# Side-chain substitutions in a nanobody directed at a DUF5590 domain

The target is a DUF5590 domain-containing protein from *Priestia taiwanensis*.

Target sequence: MYYYIMNSKIPNETEALNRAKQEANITEVYSTNYYHGTCAKERENCSGETNAYTVFIGADNEDAEVIVFIPEEGGEAVSVKKDEGITEEKALSLVTAHDDVAEMKSIRLGIDVHNRPIWEFTFVDTRGLLTYRQVIFKTGELSSRYALPK

Starting nanobody (numbered sequentially, like the target): QVQLVESGGGLVQAGGSLRLSCAASERTSLLLRYGWFRQAPGKEREFVAAIIWVKGKTDYADSVKGRFTISRDNNKNTISLQMNSLKPEDTAVYYCAASSRLSRDTREEAFQHWGQGTQVTVSS

All structures and effects on binding described here are computed predictions, not measurements.

## 1. R27→E

Upon R27→E, the complex is predicted to form less readily. In CDR1 of the binder, R27 makes a salt bridge with the target's helical residue E88, whereas glutamate finds no stable partner. The charge reversal probably turns attraction into repulsion, and the starting sequence remains the working design.

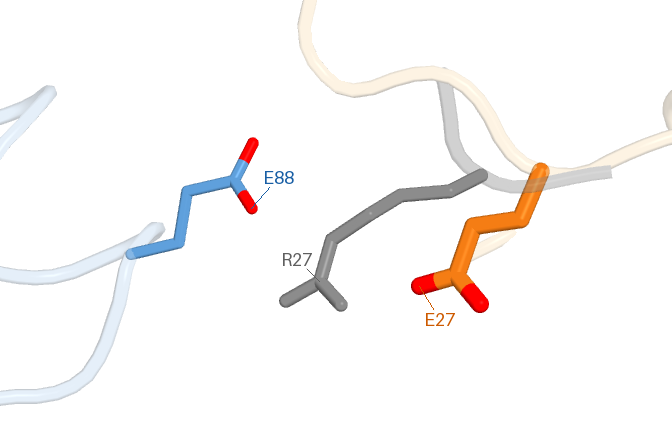
R27→E near target E88, with the old side chain in gray, the new one in orange and target residues in blue. Here and below, any dashes link polar atoms that lie close in one sampled model; the description keeps to bonds found in a majority of the models.

## 2. W53→H

The W53→H variant is predicted to be about as good a binder as the working design. In CDR2, tryptophan's hydrogen bond to target E89 disappears, and histidine makes no lasting contact. Nearby, binder L30 gains target M104, binder V54 and K55 reach target T96, and V54 leaves target S93. These shifts may offset the lost bond, and the substitution is not kept.

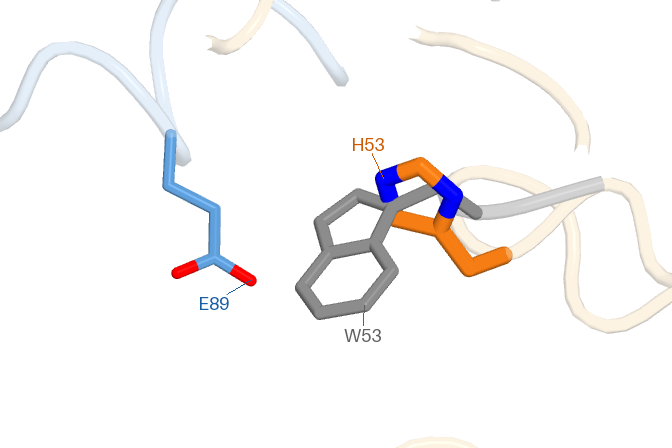
W53→H beside target E89.

## 3. L32→D

With L32→D, the binder's predicted hold on the target loosens sharply. This CDR1 leucine rests against target L92 and M104, spanning a helix and a strand. The variant cannot be placed reliably on the target, plausibly because a carboxylate would shed water between nonpolar side chains with nothing to compensate. L32 stays.

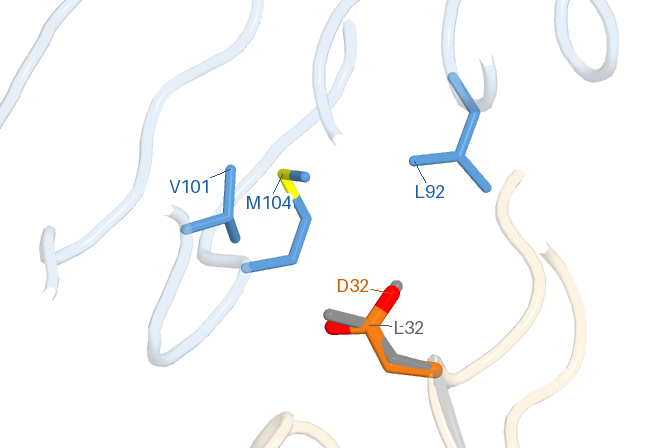
L32→D laid onto the earlier design's pose, with target L92, V101 and M104.

## 4. R27→N + V54→D

The R27→N + V54→D variant is expected to bind much worse. The pair removes the salt bridge to target E88 and puts a charge where the CDR2 valine lies against target L92 and S93. No dependable binding mode emerges. An acid is a likely misfit beside leucine, but the two effects cannot be separated, and both substitutions are dropped.

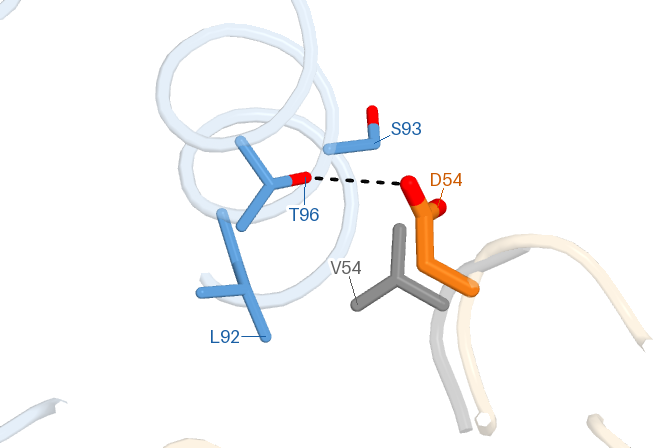
V54→D with target L92, S93 and T96.

## 5. L30→D

Owing to L30→D, the modelled complex weakens greatly. L30 in CDR1 lies along the target strand at K105, S106 and I107, while the aspartate variant has no well-defined placement. Despite the nearby lysine, this stretch seems to want nonpolar packing more than an opposite charge, and the leucine is retained.

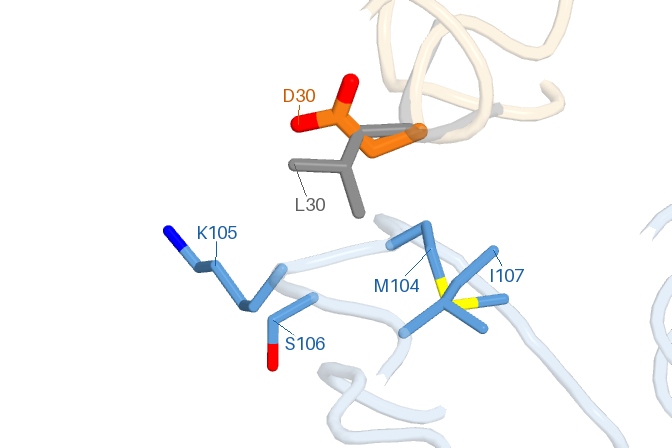
L30→D against target M104 to I107.

## 6. L30→Y + R101→H

Upon L30→Y + R101→H, the complex is predicted to form far less readily. Tyrosine puts a bulky ring where leucine meets target K105 to I107. In CDR3, R101 lies against target E103 and forms a salt bridge with it, which a shorter, mostly neutral histidine would struggle to reproduce. Either could explain why the variant's placement is uncertain, and neither is kept.

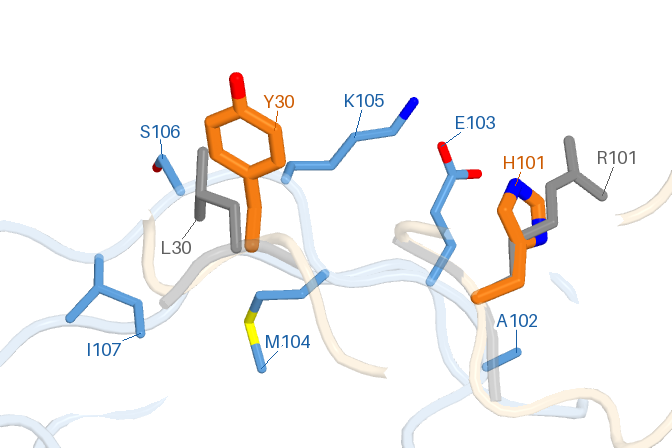
L30→Y + R101→H along target A102 to I107.

## 7. R27→K

The R27→K variant is, by prediction, about as good a binder as the working design. Lysine keeps the positive charge but makes no persistent contact with target E88. The salt bridge therefore looks dispensable, and the penalty in trial 1 more likely reflects the added negative charge. R27 remains.

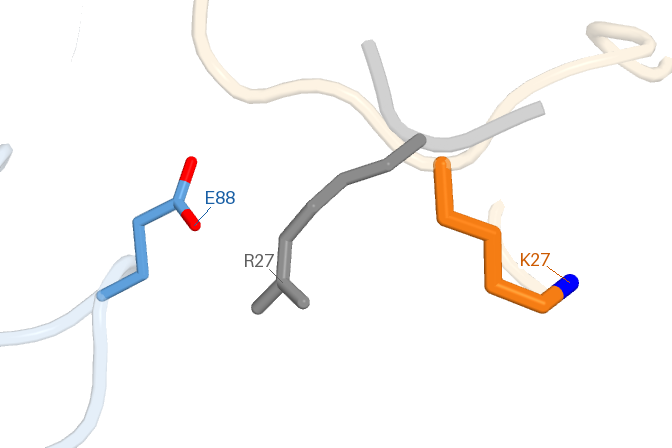
R27→K near target E88.

## 8. L32→I + S100→H

With L32→I + S100→H, the modelled hold loosens severely. Isoleucine moves the branch point of the side chain that meets target L92 and M104. In CDR3, S100 hydrogen-bonds to target E103 and pairs backbone to backbone with target M104, a close approach that histidine might crowd. No trustworthy structure results to show which matters more, and both are discarded.

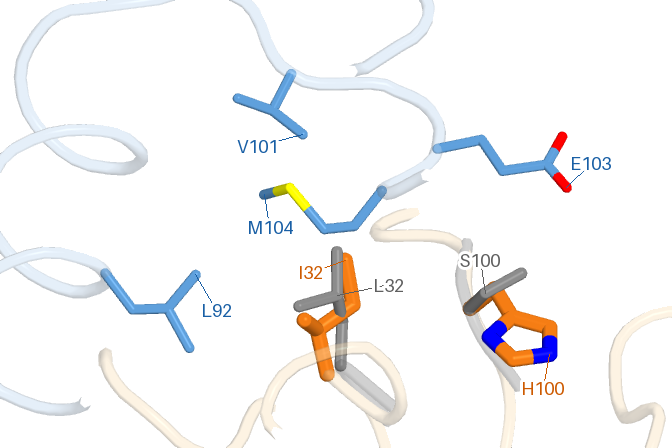
L32→I + S100→H with target L92, V101, E103 and M104.

## 9. L30→Y + W53→Y

The L30→Y + W53→Y variant is expected to bind worse. Y30 touches target M104 in place of K105, S106 and I107, and Y53 loses the hydrogen bond to target E89. The decline is milder than in trial 6, which hints that R101→H contributed there, although neither trial isolates a substitution. The working design is unchanged.

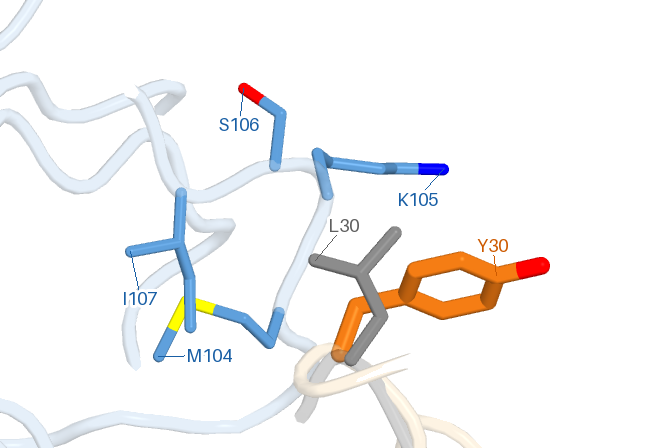
L30→Y against target M104 to I107.

## 10. S100→D

Owing to S100→D, the predicted complex weakens drastically. The serine's hydrogen bond to target E103 gives way to a likely confrontation between two carboxylates, which could also disturb the backbone pairing with target M104. This remains an inference because the variant has no reliable placement, and S100 stays.

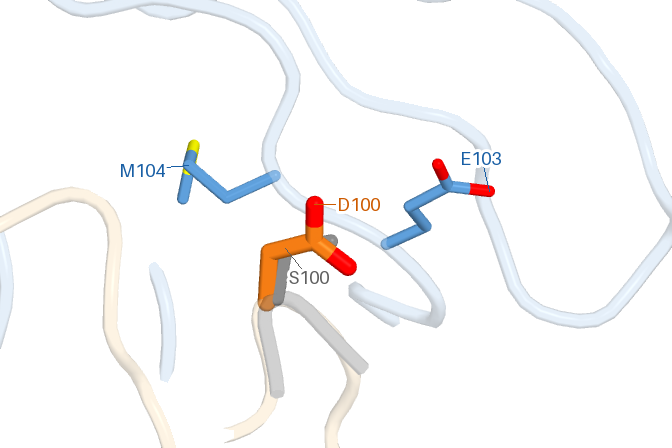
S100→D beside target E103 and M104.

## 11. V54→A

Upon V54→A, the complex is computed to form much less readily. Alanine lacks the methyl groups with which valine can reach target L92 and S93, and no convincing binding mode is found. So large an effect from so small a change suggests that filling this space against the helix matters. V54 is retained.

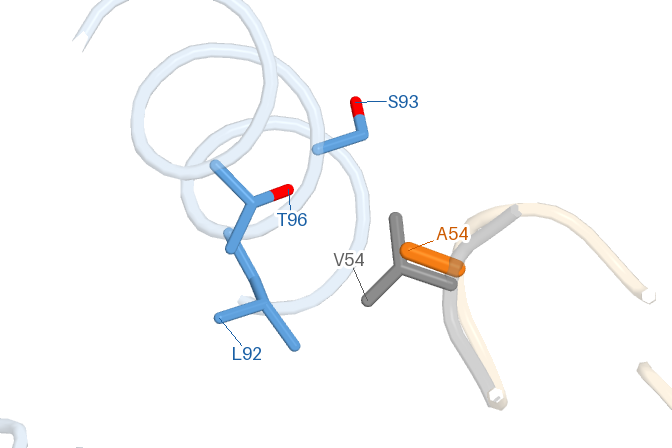
V54→A facing target L92, S93 and T96.

## 12. L30→V + R104→T

The L30→V + R104→T variant is a better predicted binder than the working design, and replaces it. V30 packs against target M104 and S106, where leucine met K105 to I107. Binder position 104, in CDR3, makes no sustained contact as either arginine or threonine. A compact nonpolar residue may sit better on the strand, but the contacts do not clearly explain the gain, and neither substitution can be credited alone.

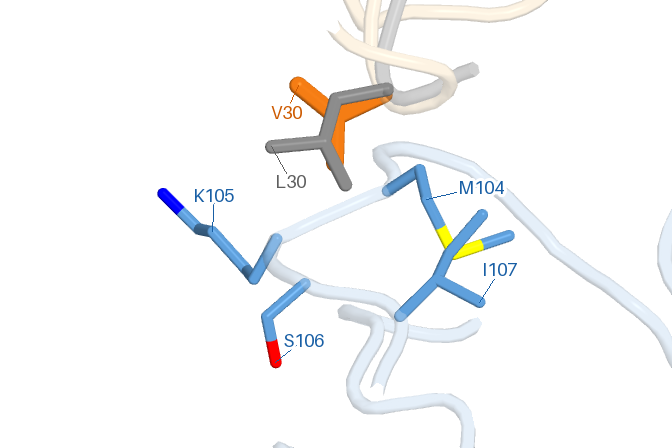
L30→V against target M104 to I107.

## 13. L102→R

With L102→R, the predicted hold loosens. Both CDR3 residues keep a backbone hydrogen bond with target A102, but arginine trades leucine's packing on target V101 for contact with target T96, including a hydrogen bond to its backbone. Binder L32 also loses target L92. The new polar bond apparently does not repay the lost nonpolar contacts, so L102 stays.

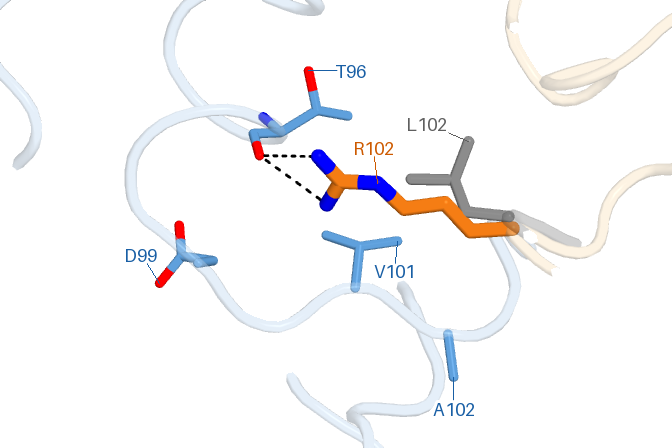
L102→R with target T96, D99, V101 and A102.

## 14. L32→F + V54→P

The L32→F + V54→P variant is expected to bind far worse. Both original residues touch target L92, with L32 also reaching M104 and V54 reaching S93. Phenylalanine may be too large, and proline may distort CDR2, but the variant's placement is too uncertain to tell. Nonpolar character alone seems insufficient, and the pair is set aside.

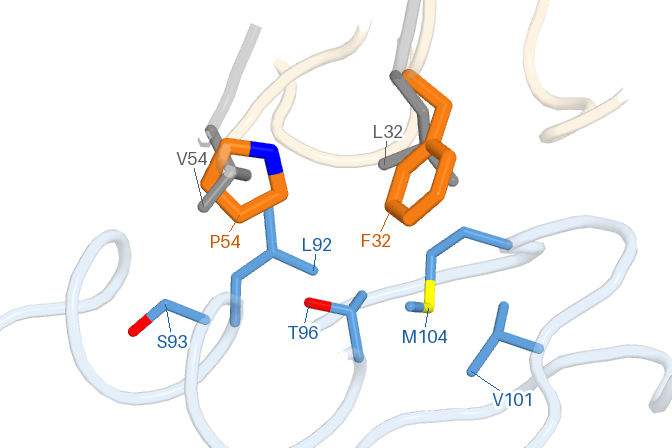
L32→F + V54→P with target L92, S93, T96, V101 and M104.

## 15. W53→R

Owing to W53→R, the modelled complex strengthens. In the working design tryptophan only grazes target E89, whereas arginine forms salt bridges with both E88 and E89 and lies against L92. Elsewhere, binder Q112 gains a hydrogen bond to target E103, and binder S29 loses its bond to E88. A long, positively charged side chain probably serves this acidic pair as the ring-bearing residues do not, and R53 joins the working design.

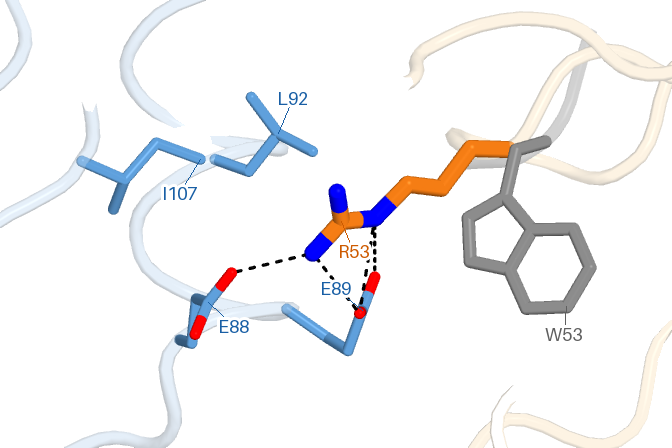
W53→R with target E88, E89, L92 and I107.

## 16. S29→N

Upon S29→N, the complex is predicted to form more readily. The CDR1 serine now makes only marginal contact with target E88 and I107. Asparagine packs against both, and hydrogen-bonds to E88 and to the backbone of I107. Its longer reach and amide group appear to link helix and strand, restoring a bond to E88 like the one lost in trial 15. The substitution is kept.

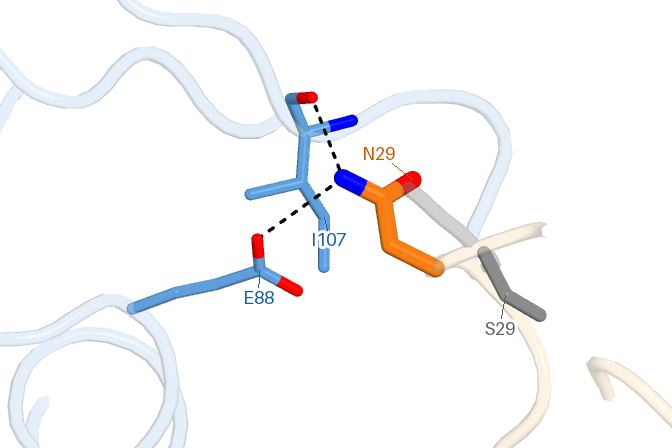
S29→N between target E88 and I107.

## The resulting design

The best design overall combines S29→N + L30→V + W53→R + R104→T. It is predicted to bind far better than the starting nanobody, with a confidently modelled interface.

Final sequence: QVQLVESGGGLVQAGGSLRLSCAASERTNVLLRYGWFRQAPGKEREFVAAIIRVKGKTDYADSVKGRFTISRDNNKNTISLQMNSLKPEDTAVYYCAASSRLSTDTREEAFQHWGQGTQVTVSS

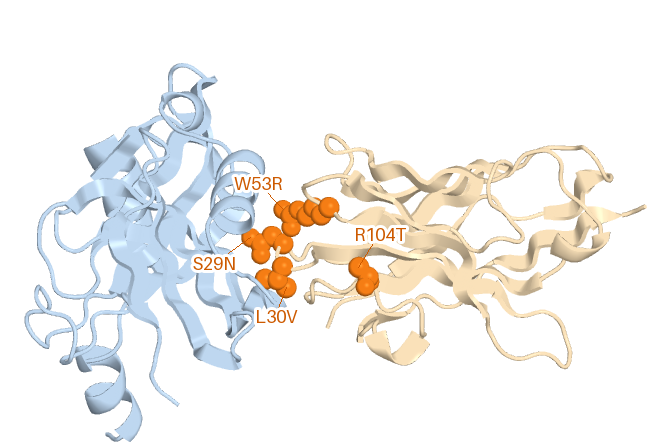
The whole final complex, with the target in pale blue, the binder in pale orange and side chains that differ from the start as orange spheres.

## What the target asks of a binder

At the acidic helix residues E88 and E89, the predictions favor positive charge and hydrogen-bond donors. Binder R53 pairs with both, framework R72 pairs with E89, and N29 connects E88 to the backbone of target I107. Binder position 27 needs no lasting contact and accepts arginine or lysine.

The nonpolar surface beside them appears to want closely fitted aliphatic side chains: binder L32 on target L92 and M104, V54 on L92 and S93, V30 on M104 and S106, and L102 on V101. The support for V30 comes only in combination with T104.

Along the target strand, the models favor keeping the backbone hydrogen bonds from binder S100 to M104 and from L102 to A102, while binder R101 and Q112 engage E103. They disfavor acids at binder positions 27, 30, 32 and 100, alanine at 54 and arginine at 102. Larger rings at 30, 32 and 100, isoleucine at 32, histidine at 101, and aspartate or proline at 54 also warrant caution, although each was tested only as part of a pair.